User: How can a small protein grip a site that combines an exposed strand edge, which needs hydrogen-bond partners, with nonpolar side chains and nearby charges? The target is a bacterial WYL domain-containing protein, and the binder is a 71-residue minibinder.

Target: MNPAICQAIRERRILAFTYDGHPRIVEPHCYGLTRTGKEAIRCYQTGGSGVRPDATPWHLMTVSKMIGLQILEDSFSTSRPGYKRGDEHMTTIFEQL

Starting binder: NNYPDDTELYVVFYLKSPTKKPIIAGSYQTLKEAKEAKKMLQELFPDYEIEEYLFETEEEFEKKLEELKSQ

Here is the predicted structure of the unmutated complex.
Amino acid sequence: MNPAICQAIRERRILAFTYDGHPRIVEPHCYGLTRTGKEAIRCYQTGGSGVRPDATPWHLMTVSKMIGLQILEDSFSTSRPGYKRGDEHMTTIFEQL
Amino acid sequence: NNYPDDTELYVVFYLKSPTKKPIIAGSYQTLKEAKEAKKMLQELFPDYEIEEYLFETEEEFEKKLEELKSQ
Repeated sequence: MNPAICQAIRERRILAFTYDGHPRIVEPHCYGLTRTGKEAIRCYQTGGSGVRPDATPWHLMTVSKMIGLQILEDSFSTSRPGYKRGDEHMTTIFEQL
Repeated sequence: NNYPDDTELYVVFYLKSPTKKPIIAGSYQTLKEAKEAKKMLQELFPDYEIEEYLFETEEEFEKKLEELKSQ
């Protein structure tokens, strides 16, 4: 469990990292453990690459696959449409919006 | 600064643009990881100039973040 990620969600900070070879700028919404015991972030991608024009910008991304994770001082104001608290894909939630 | 690549340090990236608001990023990471992060930030923000600051303590790191936010 990374406390800096929890704090970033509490403060609504933007995250930047590489994932599956793509640079990503995301709004983190929920941080927790999946059913397979992996740490994951439910996030909404606002920048970078790797999202097809016809695909959802919502991701469930495994923390261990994030390369170069940075917490930006930039913030976002509200959750994105479609966000629900108590993410069904997580068995434990460390922090959420 | 002559730290080995596997040294863990507090790293601040300050991204400056002549036309846009500066971006401040930070983390506790190895110098090797910071190199990868800088490359990723250059891809995300190609029109920004990136300054890098390294600190051994959380206190110095937090002080630098507050200094940059007040600019």

Advisor: The starting design pairs its second strand with the backbone of target I71 and E73, while its first helix lies over target A16, F17, P23, I25 and the I67–G68 loop. All structures and binding outcomes here come from computation rather than experiment. Each step is compared with the reference, the best design so far.

User: What does G26H+E33Q do to the binder?

Advisor: Predicted binding is much stronger, and this becomes the reference. On the second strand, binder H26 keeps glycine's backbone bond to target I71, adds packing against I71 and E73, and hydrogen-bonds to E73. In the first helix, Q33 bonds to the backbone of target G68, where glutamate had no stable contact. Binder A25 and S27 also engage target Q70. The mutations arrive together, so neither can take the credit alone.

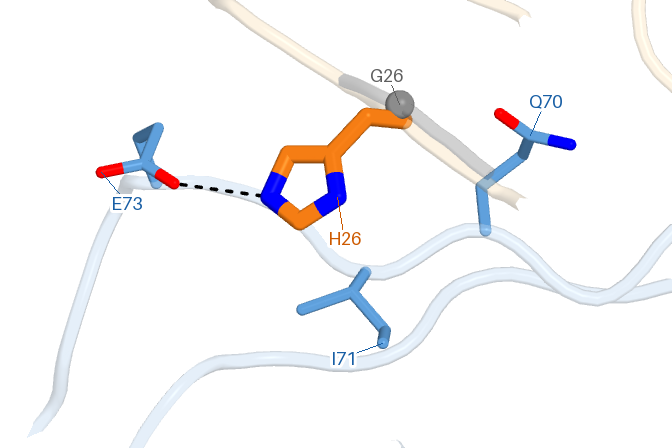
G26H near target Q70, I71 and E73, with the old side chain gray, the new one orange and target residues blue. Only one of the repeated predictions is pictured each time, with dashes for its possible hydrogen bonds; the description keeps to bonds found in a majority of the models.

User: And L44E, in the first helix?

Advisor: Computed binding goes down sharply. Binder L44 rests on target P23 and I25, but with glutamate no reliable binding arrangement emerges. Burying a carboxylate against those nonpolar residues probably costs too much.

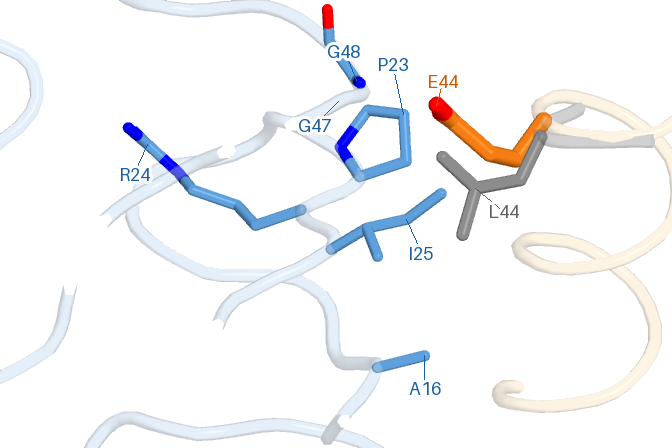
L44E overlaid on the reference pose, near target P23, R24 and I25.

User: How does M40Q fare, a turn earlier?

Advisor: It is inferior by the score. Methionine packs against target A16, F17 and P23, whereas glutamine hydrogen-bonds to target T18 and the G68 backbone. Binder A25 also loses target Q70. The new polar bonds apparently do not repay the lost packing.

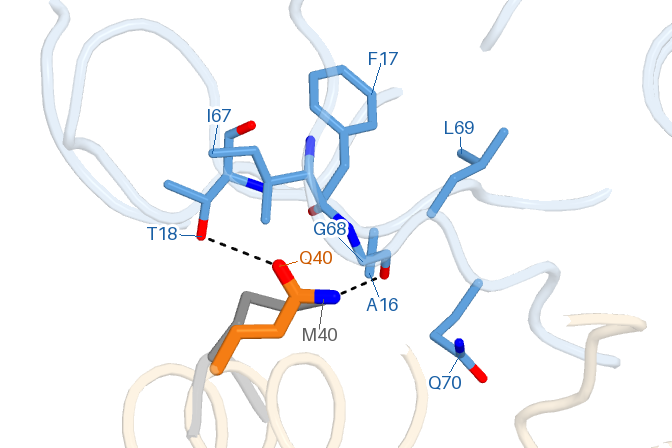
M40Q near target A16, F17, T18 and G68.

User: What about L41I?

Advisor: It is predicted to be strongly deleterious. Leucine only grazes target A16 and Q70, and isoleucine grazes Q70 alone, which hardly explains the drop. Branching close to the backbone may disturb the helix or its packing within the binder.

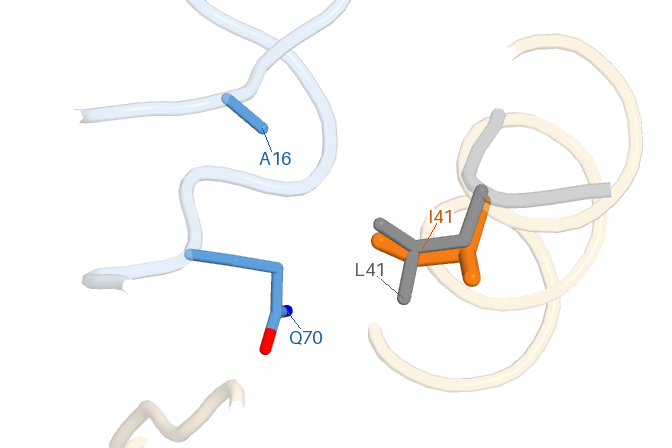
L41I beside target A16 and Q70.

User: What happens with F61R, in the second helix?

Advisor: Computed binding goes up, making G26H+E33Q+F61R the reference. Neither side chain has a lasting contact with the target, although binder Q29 now packs against target G68 and L69. Any effect is presumably indirect, and the contacts do not reveal how it arises.

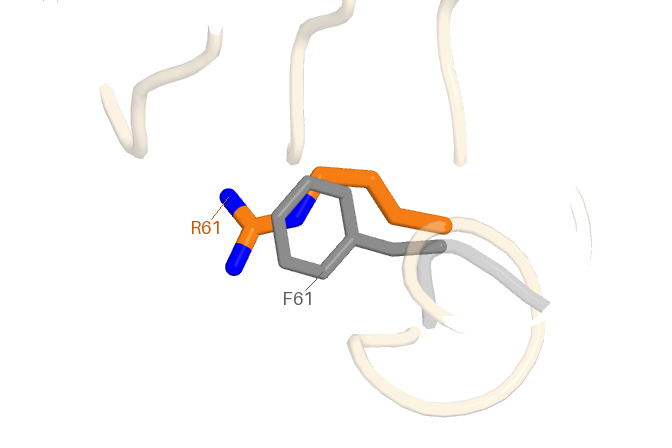
F61R, with no target residue close enough to draw.

User: On the second strand, what does S27M do?

Advisor: Predicted binding is weaker. Serine's hydrogen bond to target Q70 gives way to packing against target L69, Q70 and I71, while binder Q29 loses its contacts with target G68 and L69. Touching more residues does not guarantee a better fit.

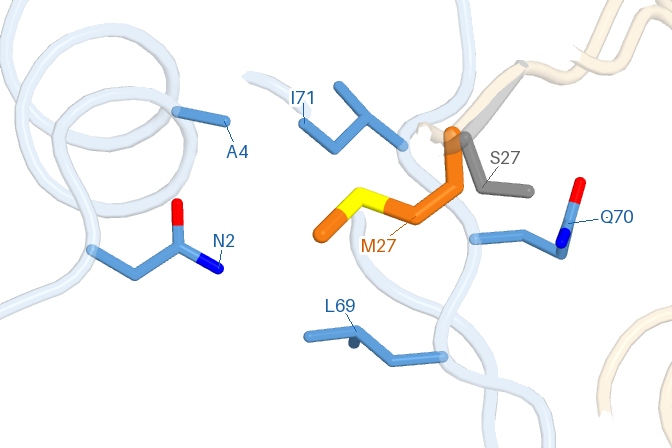
S27M near target L69, Q70 and I71.

User: How about L44K?

Advisor: This is far inferior by the score. Lysine leaves target P23 and I25 to pack on F94 and form a salt bridge with E95. The binder shifts, its I23 and A25 losing target L72 and its Q29 losing target G68. Charge of either sign seems ill suited to leucine's nonpolar seat.

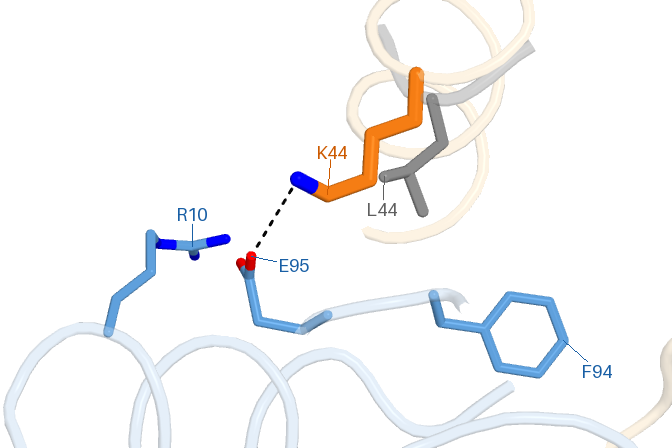
L44K with target R10, F94 and E95.

User: What is the effect of H26P?

Advisor: Computed binding falls steeply. Histidine packs on target I71 and pairs with its backbone, but the proline variant docks differently, with a backbone bond to target M1 and packing on target L33. Proline has no backbone NH and fits strands poorly, which probably breaks the original pairing.

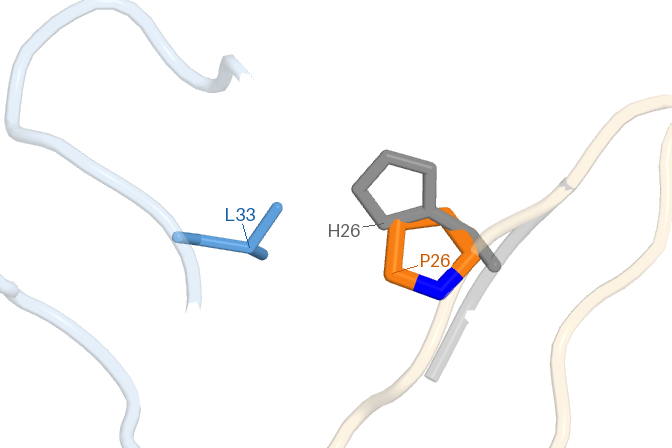
H26P beside target L33.

User: And M40D?

Advisor: Predicted binding is much weaker. Methionine's packing on target A16, F17 and P23 is gone, and the binder finds no dependable placement. Aspartate is short and charged, so it likely cannot cover this patch or shed its water cheaply.

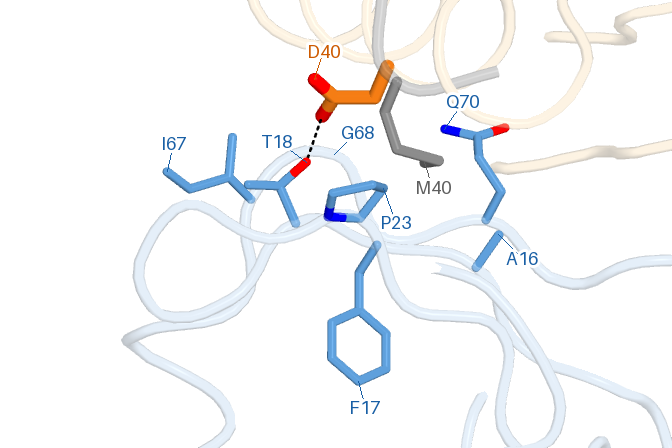
M40D near target A16, F17 and P23.

User: What does S27L give?

Advisor: It is predicted to be neutral, so serine stays. Leucine trades the bond to target Q70 for packing on target L69 and I71. Binder M40 gains target Q70 but loses P23, and binder Q29 loses target G68 and L69. The gains and losses may roughly cancel.

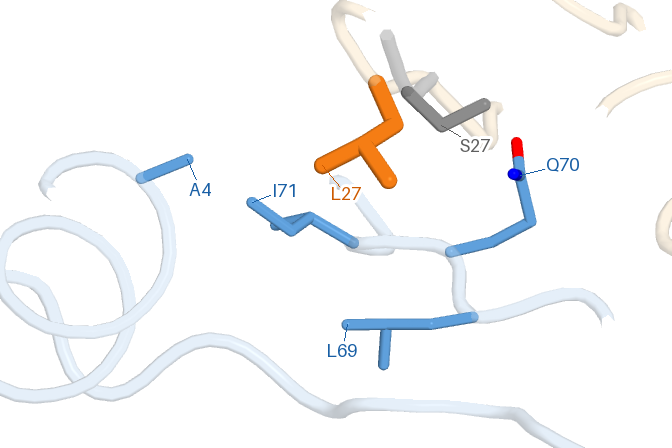
S27L near target L69, Q70 and I71.

User: What about A25L+E43K, spanning the second strand and first helix?

Advisor: The pair is predicted to be strongly deleterious. Binder A25 sits against target L72, whereas leucine meets target A16, F17, P23 and I25 in a different docking arrangement. Binder E43 only brushes target P23, and lysine makes no persistent contact. This step cannot separate their effects.

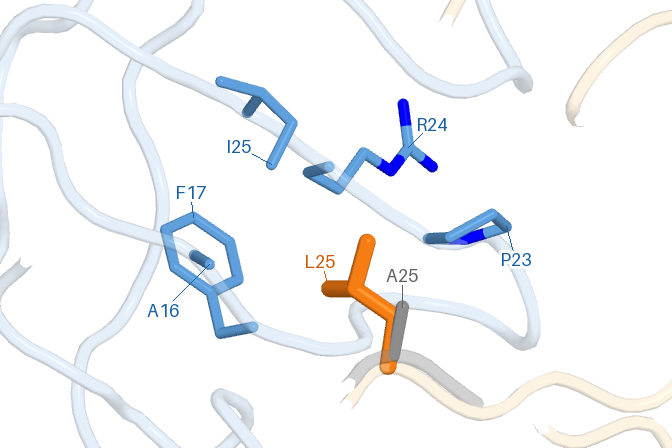
A25L in the double mutant, near target A16, F17, P23 and I25.

User: And A25L alone?

Advisor: Computed binding again goes far down. Leucine leaves target L72 for the same four residues, and the binder again docks differently. A25L is therefore enough to cause a large loss, probably because the original arrangement lacks room for it. The effect of E43K alone remains unknown.

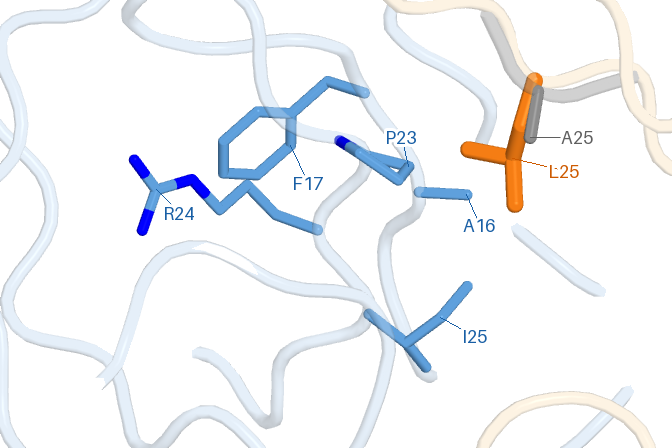
A25L alone, near target A16, F17, P23 and I25.

User: How does Q33L compare?

Advisor: Predicted binding is about the same, and the reference keeps glutamine. Leucine cannot bond to the backbone of target G68 and only skims I67 and G68. Binder Q29 also loses its packing on target L69 and its bond to target Q70. Q33's hydrogen bond thus appears dispensable.

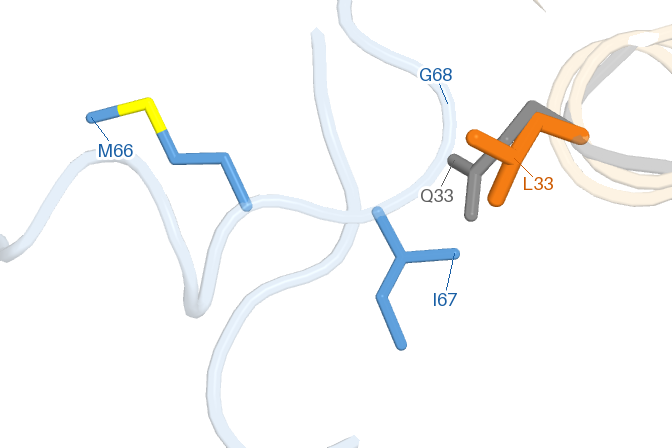
Q33L near target M66, I67 and G68.

User: What does L44W do?

Advisor: It is far inferior by the score. Tryptophan keeps target P23 and I25 and adds A16 and F17, but binder I23 and A25 lose target L72, and binder Q29 loses target G68. The large ring may pry the rest of the interface loose, suggesting that size matters here alongside nonpolar character.

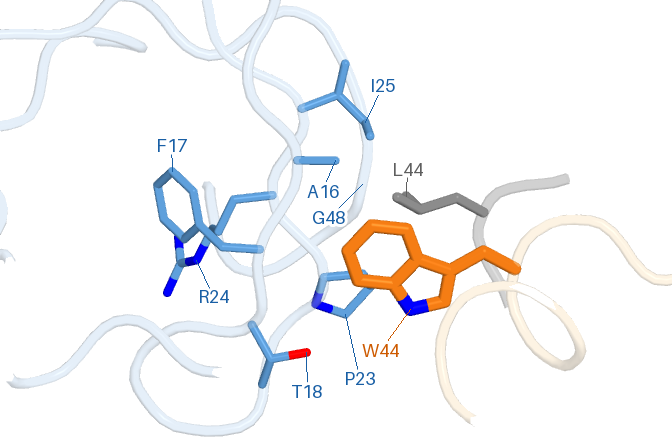
L44W near target A16, F17, P23 and I25.

User: And S27Q?

Advisor: Computed binding holds about level, so it is not carried forward. Glutamine gives up serine's bond to target Q70 and makes only glancing contact with target N2, A4, L69 and Q70. Binder Q29 again loses target G68 and L69, so these interactions do not look essential.

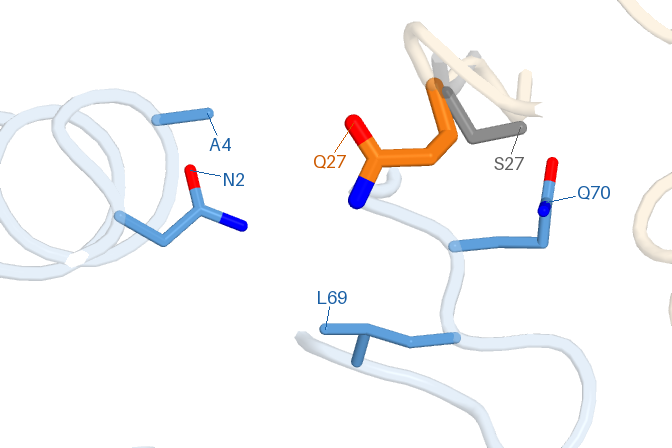
S27Q near target N2, A4, L69 and Q70.

User: What happens with M40R?

Advisor: Predicted binding is far weaker. Arginine packs on target T18 and I67 in place of A16, F17 and P23. Binder L41 gains target Q70, but binder A25 loses target L72, and binder Q29 loses target G68 and L69. Like glutamine and aspartate, arginine seems too polar for methionine's patch.

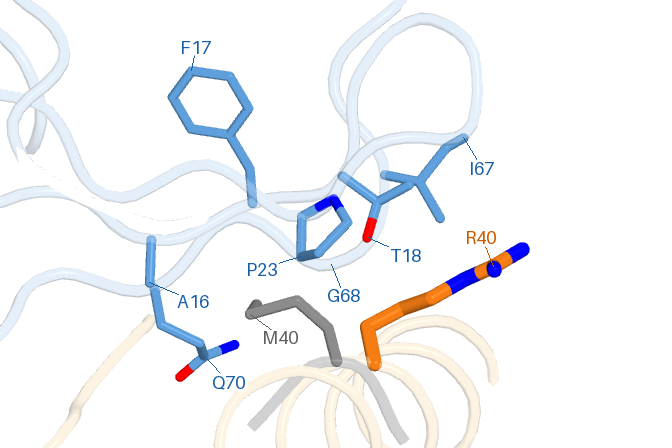
M40R near target A16, F17, T18, P23 and I67.

User: How does S27H fare?

Advisor: It is predicted to be neutral, leaving the reference unchanged. Histidine replaces the bond to target Q70 with one to the target L69 backbone and packs on both residues. Binder Q29 loses target G68 and L69, and binder K69 loses target E73. Every replacement at position 27 costs those Q29 contacts, so that loss does not explain why only methionine scores lower.

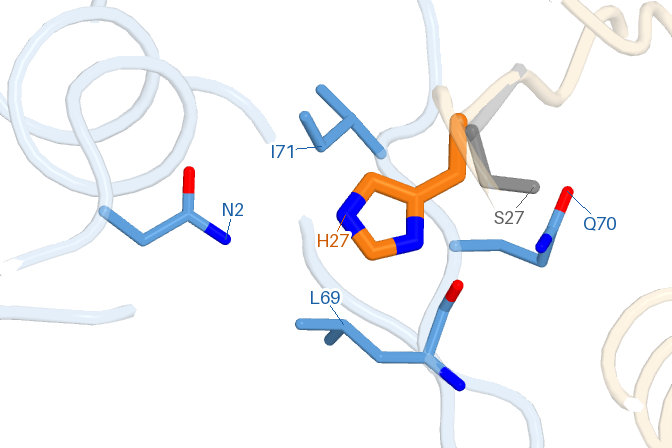
S27H near target L69, Q70 and I71.

User: Which design is best overall?

Advisor: G26H+E33Q+F61R, with a confidently modelled interface and much stronger predicted binding than the start.

Final binder: NNYPDDTELYVVFYLKSPTKKPIIAHSYQTLKQAKEAKKMLQELFPDYEIEEYLFETEEEREKKLEELKSQ

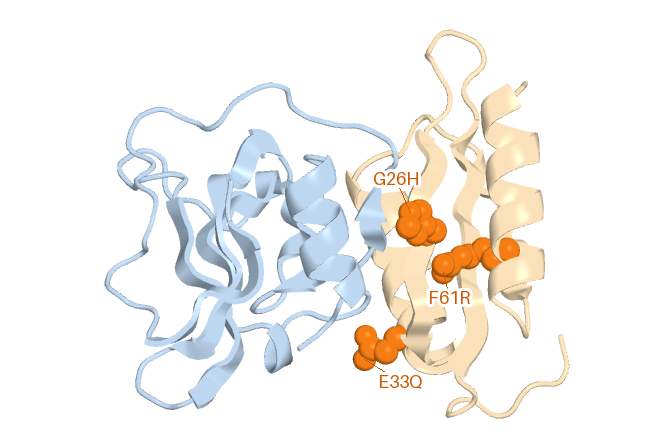
The final complex, with the target pale blue, the binder pale orange and the side chains changed from the start as orange spheres.

User: What does this target want from a binder?

Advisor: The predictions favor a paired strand beside a closely fitted nonpolar patch. Binder I24 and H26 hold the backbone of target E73 and I71, while binder I23 and a small residue at 25 lie against target L72. In the helix, they favor methionine at binder position 40, covering target A16, F17 and P23, and leucine at 44, covering target P23 and I25 with binder F45 alongside.

Leucine is preferred at binder position 41 and arginine at 61, though the contacts explain neither preference. Binder positions 27 and 33 are more forgiving, accepting either polar side chains or leucine. The predictions argue against polarity or charge at 40, charge or a bulky ring at 44, added bulk at 25, proline at 26 and methionine at 27.